# Mutational analysis of a minibinder against RelE

The target is the mRNA-degrading endonuclease RelE from Pseudonocardiales.

Target sequence: MPYAIDVGSVREVLGDLPRDALLALAEALEVVEESPWDGEPLVDRNPGGAVRTMSFGSRGLLTYVVLEQFHRVDVVQVHWAA

Starting binder sequence: MSKKIKKIVKQILKFIKKLIKLLKEAGESKDDREDVKGLADKFLDFLEKFGVINKRTKKKLKTLFKIILSFFQ

In silico complex, binder last:
């Protein structure tokens, strides 16, 4: 059962992304909703931590928190290194 | 400090505030400090990887955030 994705805290950033970044982000979020724990842990010293990261496209960084008790993922950061 | 560096510092502080808020909602434990410190480090590593900042600037900013976070938490 896929996780719910909440992008509310990054909505303004999404409006500033170029189209190819948005497409790549959408692909990354499909992966996250199916397998959020497959993202890399934010810190190596906390490999089981709920804060995960994932590269997207050629220049994107996505950081999110897995809220397992709610079967939901909240996105903290979206950045496109343009 | 340049205008670009000031923007980067403000972005990191914004991300840290968001992360702290979400971790409090999640009820996460004592590992929260590592995740907060890690957010600054991970973002700075990313910026250096893509040439936005050089290695010397990255090191200075990591030290700055280590100091800043010690004062607030």
């Amino acid at each position: 059962m896929p996780y719910a994705i909440d992008v509310g805290s990054v909505r303004e950033v999404l409006g500033d992304l170029p189209r190819d970044a948005l497409l790549a982000l959408a692909e990354a979020l499909e992966v996250v909703e199916e397998s959020p724990w497959d993202g890399e842990p934010l810190v190596d010293r906390n490999p089981g931590g709920a804060v995960r990261t994932m590269s997207f496209g050629s220049r994107g960084l996505l950081t999110y928190v897995v809220l397992e008790q709610f079967h939901r993922v909240d996105v903290v950061q979206v950045h496109w290194a343009a | 400090m340049s205008k670009k560096i000031k923007k980067i510092v403000k972005q990191i502080l914004k991300f840290i505030k968001k992360l702290i808020k979400l971790l409090k909602e999640a009820g996460e434990s004592k590992d929260d400090r590592e995740d907060v410190k890690g957010l600054a480090d991970k973002f700075l590593d990313f910026l250096e990887k893509f040439g936005v900042i050089n290695k010397r600037t990255k090191k200075k900013l990591k030290t700055l955030f280590k100091i800043i976070l010690s004062f607030f938490q």

All structures and binding outcomes here are computational predictions, not measurements.

## F46V

Carrying F46V, the binder is predicted to bind worse than the starting design, which remains the baseline. F46, on binder helix 2, rests against target G60, L61, H79 and A81. The mutant cannot be placed reliably on the target, perhaps because valine is too short to span this patch.

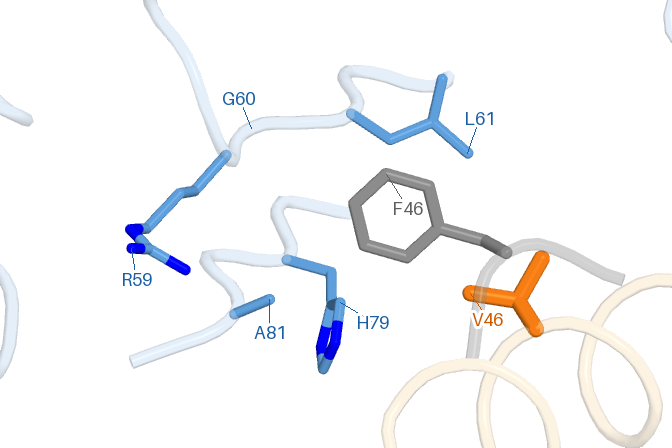
F46V, with the old side chain in gray, the new in orange, and target R59, G60, L61, H79 and A81 in blue. Throughout, dashed lines are the polar contacts of just the one model drawn; only those that persist from model to model count as bonds in the text.

## F15T

It would seem that F15T leaves predicted affinity much higher, and this mutant becomes the baseline. On helix 1, phenylalanine lies against target Q77, whereas threonine meets V76. Binder L19 loses target V76, while binder F46 and F50 gain target R59 and S58, respectively. A smaller side chain may let both helices settle better against the target.

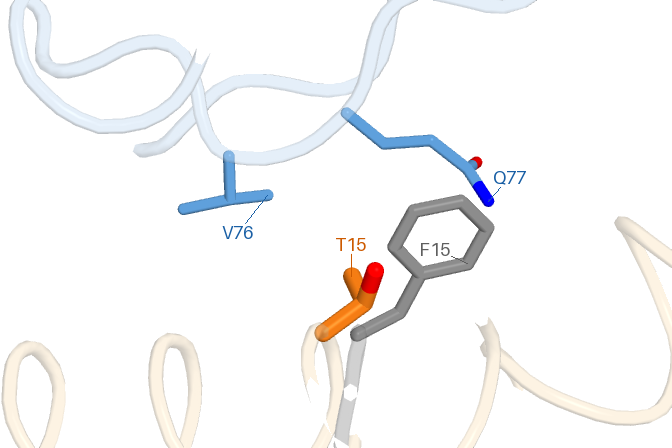
F15T beside target V76 and Q77.

## L23W+E25D+D31Q+F46L

The predicted effect of L23W+E25D+D31Q+F46L on binding is a large reduction, so the baseline stands. Beforehand, binder L23 grazes target V51, E25 sits near the like-charged target D74, D31 meets target N46, and F46 covers its patch. The mutant has no dependable bound arrangement. Losing the F46 ring again is a plausible cause, although the other mutations may contribute.

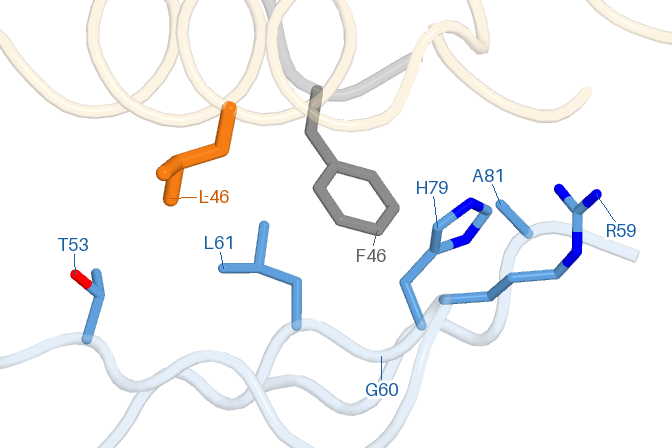
F46L among target T53, R59, G60, L61, H79 and A81.

## L39F+F50M

With L39F+F50M on helix 2, the binder is expected to bind more strongly, and both mutations are kept. F39 retains leucine's contact with target L42 and extends to target T63 and Q77, suggesting that the ring covers the strands more fully. M50 gives up target S58, stays against R59 and A81, and hydrogen-bonds to R59 through its backbone. Either mutation could supply the gain.

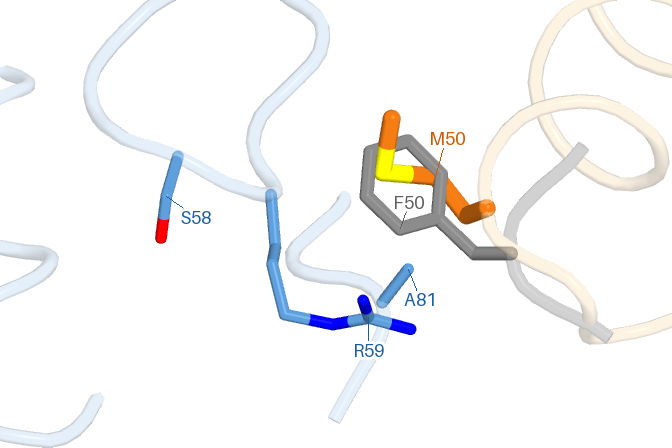
F50M beside target S58, R59 and A81.

## D31E

The computed verdict on D31E is beneficial, and it joins the baseline. On helix 2, aspartate hardly reaches target N46, while the longer glutamate lies against it and adds a backbone hydrogen bond. Binder D32 and D35 also gain contacts with N46, so the benefit may reflect a closer fit to this polar loop.

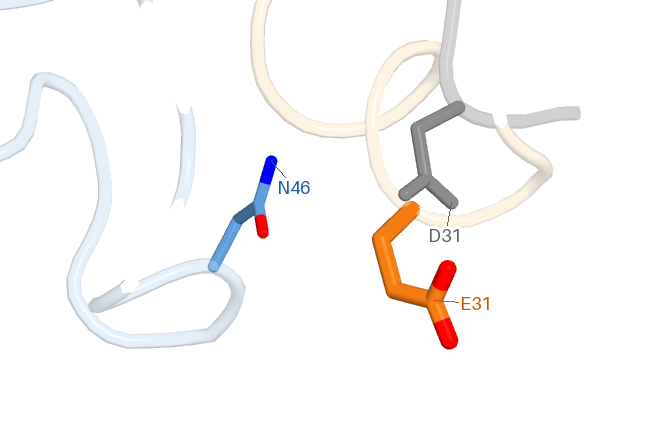
D31E beside target N46.

## L19Y+L22F

Predicted binding after L19Y+L22F is worse than that of the baseline, and both helix 1 leucines stay. Y19 keeps target V51 and V76, adds T63 and hydrogen-bonds to the Y64 backbone. F22 adds target S9 and V76 to V65 and D74. However, binder T15 loses target V76, and binder E31 and D32 lose their hydrogen bonds to target N46. The larger rings may gain contacts by displacing others.

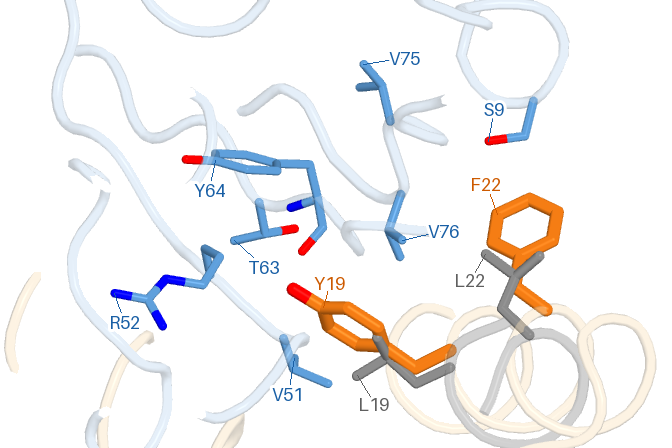
L19Y+L22F near target S9, V51, T63, Y64 and V76.

## A26N

Carrying A26N, the binder is predicted to bind much like the baseline, which is unchanged. Alanine on helix 1 only brushes target L67 and Q69; asparagine rests on L67 and hydrogen-bonds to Q69. Binder T15 meanwhile loses target V76, possibly offsetting these additions.

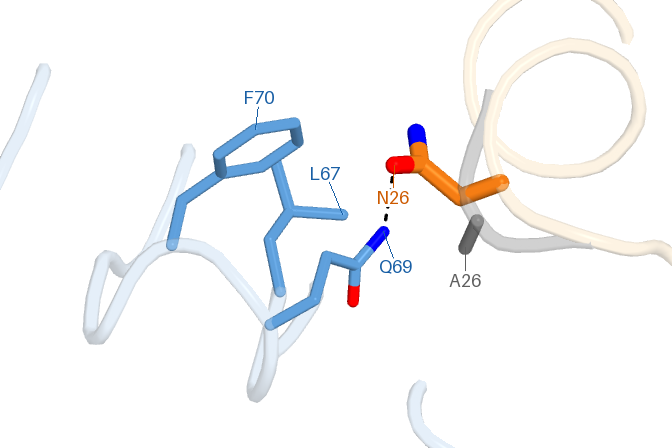
A26N beside target L67, Q69 and F70.

## A26M+E34D+F43L+F46T

A26M+E34D+F43L+F46T appears to leave computed affinity far lower and is discarded. Besides enlarging A26, it alters E34, which forms a salt bridge with target R45, and the rings of F43, on target Q77 and H79, and F46. No reliable complex emerges. Removing both rings may strip helix 2 of important packing, but the individual effects cannot be separated.

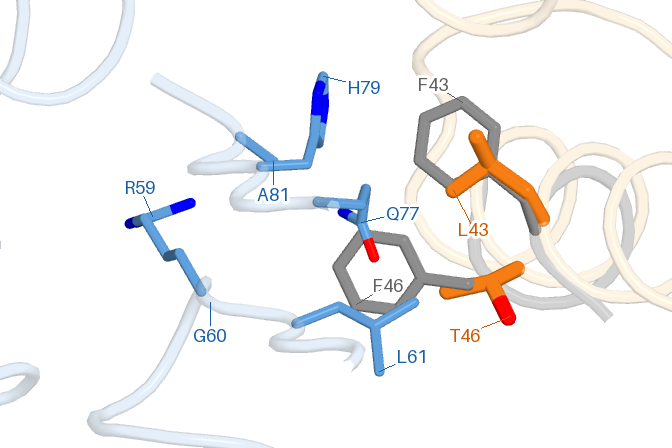
F43L+F46T among target R59, G60, L61, Q77, H79 and A81.

## T15D+L22I+M50K+F72I

The modelled effect of T15D+L22I+M50K+F72I on binding is about neutral, and none is retained. D15 loses target V76 but hydrogen-bonds to Q77, and I22 trades target D74 for L67. K50 preserves methionine's contacts and adds a hydrogen bond to the target S58 backbone. Position 72, on helix 3, makes no steady contact either way. These mutations may each be tolerated, or their effects may cancel.

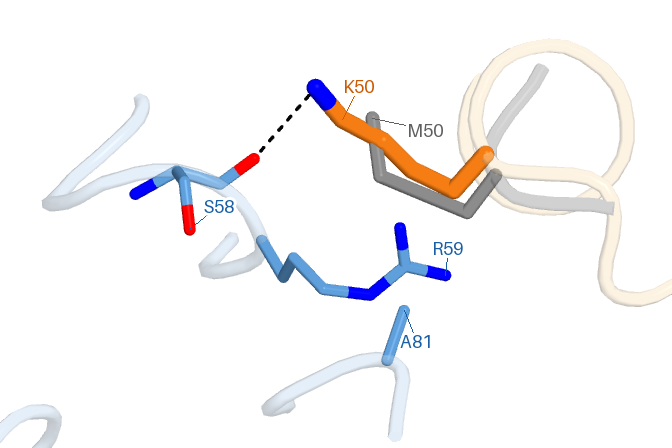
M50K beside target S58, R59 and A81.

## K18H

If the binder carries K18H, it is expected to bind about as strongly, so lysine stays. On helix 1, K18 touches target S9 and V76 and hydrogen-bonds to both, whereas histidine keeps only the V76 packing. Those hydrogen bonds therefore seem to contribute little.

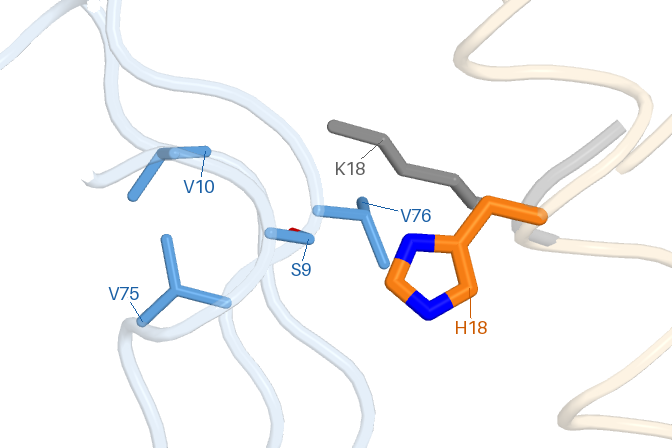
K18H near target S9, V10, V75 and V76.

## T15W+E31H+E34W+K42S

The prediction for T15W+E31H+E34W+K42S is detrimental, and the baseline holds. W15 shifts from target V76 and Q77 to Q77 and H79, and H31 lacks the backbone hydrogen bond to target N46. W34 and S42 forfeit salt bridges with target R45 and E40, respectively. Renewed bulk at position 15 and lost charge pairing are both plausible causes.

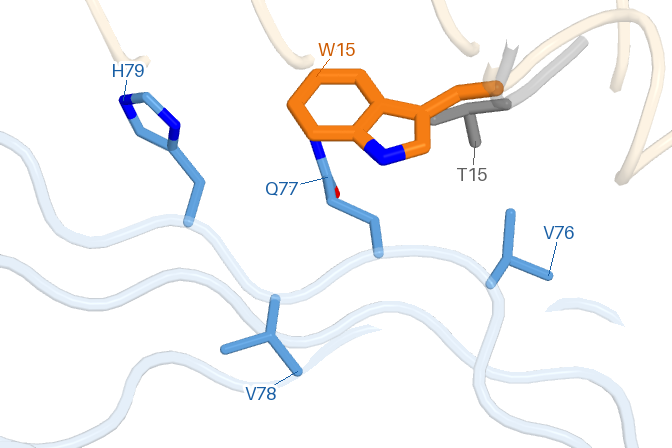
T15W beside target V76, Q77, V78 and H79.

## Q11E+T63K

Predicted binding after Q11E+T63K is better than that of the baseline, and both are carried forward. On helix 1, Q11 hydrogen-bonds to target H79; E11 bonds to both Q77 and H79 and also lies against the histidine. Binder position 63, on helix 3, has no lasting target contact before or after. The carboxylate, a good hydrogen-bond acceptor, is the likelier contributor, though it is not tested alone.

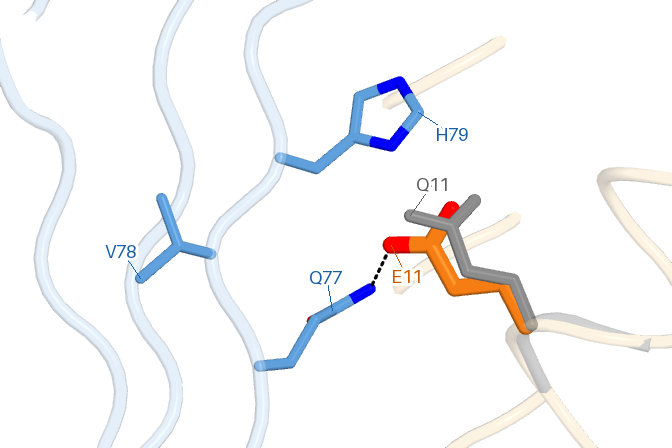
Q11E beside target Q77, V78 and H79.

## F65M+I67V

Carrying F65M+I67V, the binder is modelled to bind like the baseline, and the pair is not adopted. Neither helix 3 position engages the target consistently in either design, which may explain why these hydrophobic exchanges matter little.

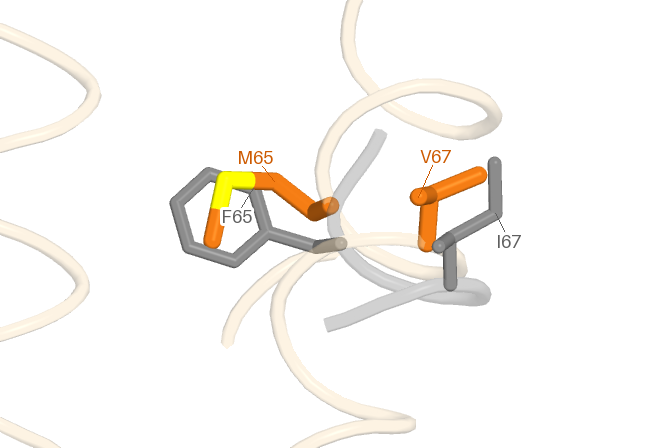
F65M+I67V, with no target residue close enough to draw.

## F39K+F43L

It would seem that F39K+F43L leaves predicted affinity much lower, so both phenylalanines remain. K39 still touches target L42 and T63 and forms hydrogen bonds to T63 and Q77, while L43 keeps only target H79. Neither now packs against Q77. The new hydrogen bonds apparently cannot replace aromatic packing, and partly burying a lysine may add a cost.

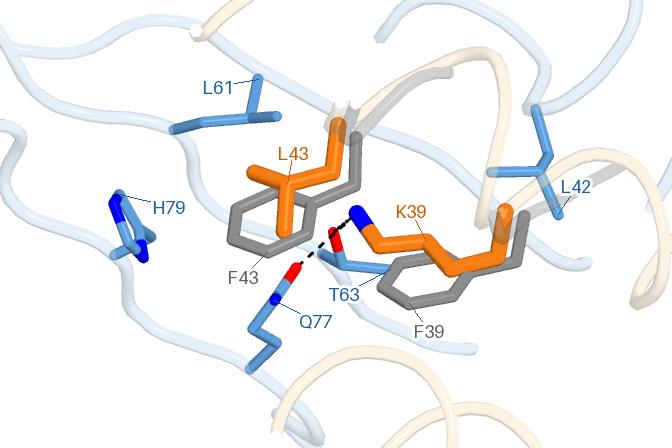
F39K+F43L among target L42, L61, T63, Q77 and H79.

## L22T+A26N+K42V+I67V

The predicted effect of L22T+A26N+K42V+I67V on binding is an improvement, and the mutant becomes the baseline. T22 adds target L67 to V65 and D74. N26 rests on target L67 and hydrogen-bonds to Q69 and the V66 backbone. Binder E25 gains a salt bridge with target R72, though it also nears the like-charged D74. V42 keeps target L42 but loses the E40 salt bridge, and binder V67 makes no steady contact.

A26N alone and I67V alongside F65M are about neutral, so the gain may come from L22T, K42V or cooperation, such as a smaller T22 letting N26 approach the target backbone.

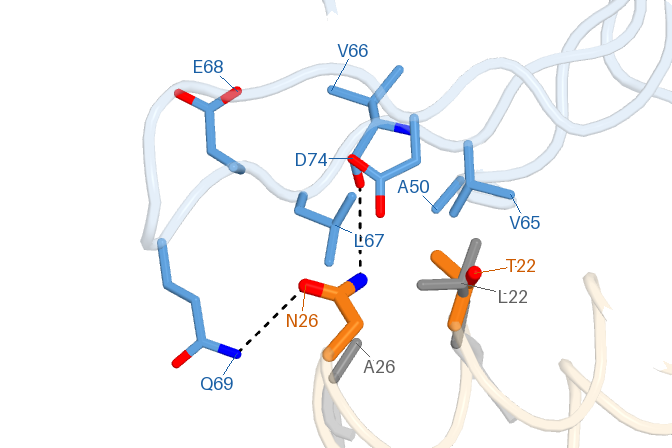
L22T+A26N near target V65, V66, L67, Q69 and D74.

## N54S

With N54S, the binder is expected to bind about as strongly as the baseline, which is retained. Neither asparagine nor serine at this binder loop position holds a contact with the target, consistent with the neutral result.

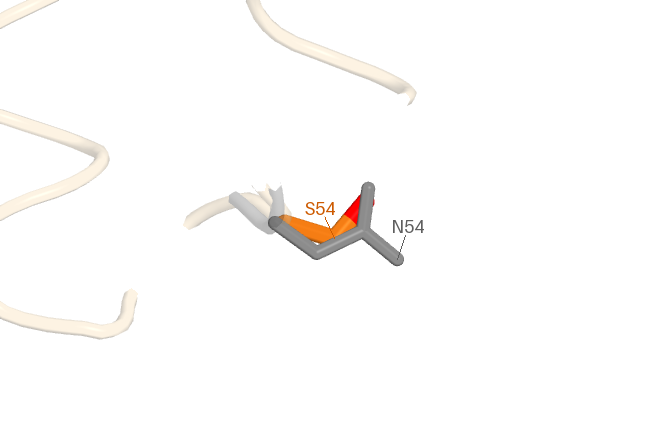
N54S, with no target residue near enough to show.

## The overall best design

The best design carries Q11E+F15T+L22T+A26N+D31E+L39F+K42V+F50M+T63K+I67V. It is predicted to bind far better than the starting binder, with a confidently modelled interface.

Final sequence: MSKKIKKIVKEILKTIKKLIKTLKENGESKEDREDVKGFADVFLDFLEKMGVINKRTKKKLKKLFKVILSFFQ

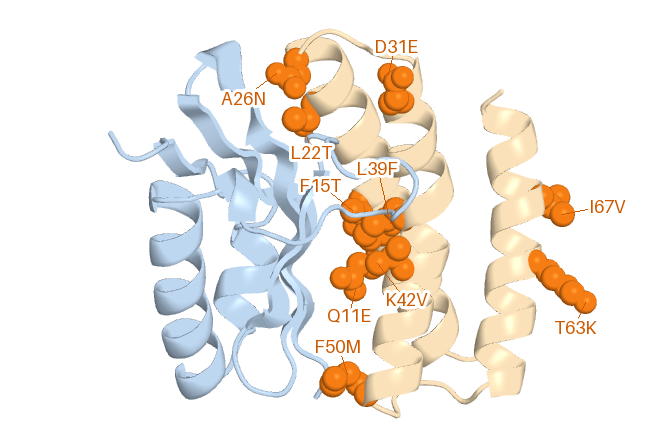
The final complex, with the target in pale blue, the binder in pale orange and side chains that differ from the start as orange spheres.

## What the target wants from a binder

On helix 2, the predictions favor aromatic residues: F39 over target L42, T63 and Q77, F43 over target Q77 and H79, and F46 over target G60, L61 and A81. Only position 46 is tested alone, but every mutant removing one of these rings fares worse. Position 50 does not appear to need a ring. Toward the other end of this helix, acidic residues suit the target's polar loop, with binder E31 and D35 at target N46 and binder E34 at target R45.

On helix 1, the predictions favor modest size. Threonine at position 15, against target V76, gives the clearest isolated gain, and leucine at 19 covers target V51 and V76. Polar E11, facing target Q77 and H79, and T22 and N26, along target V65 to Q69, are favored only as parts of combinations.

The predictions argue against bulky aromatics at position 15, paired rings at 19 and 22, and replacing the phenylalanines at 39, 43 and 46 with smaller or charged residues. Additional hydrogen bonds do not by themselves ensure better predicted binding, particularly when existing packing is lost.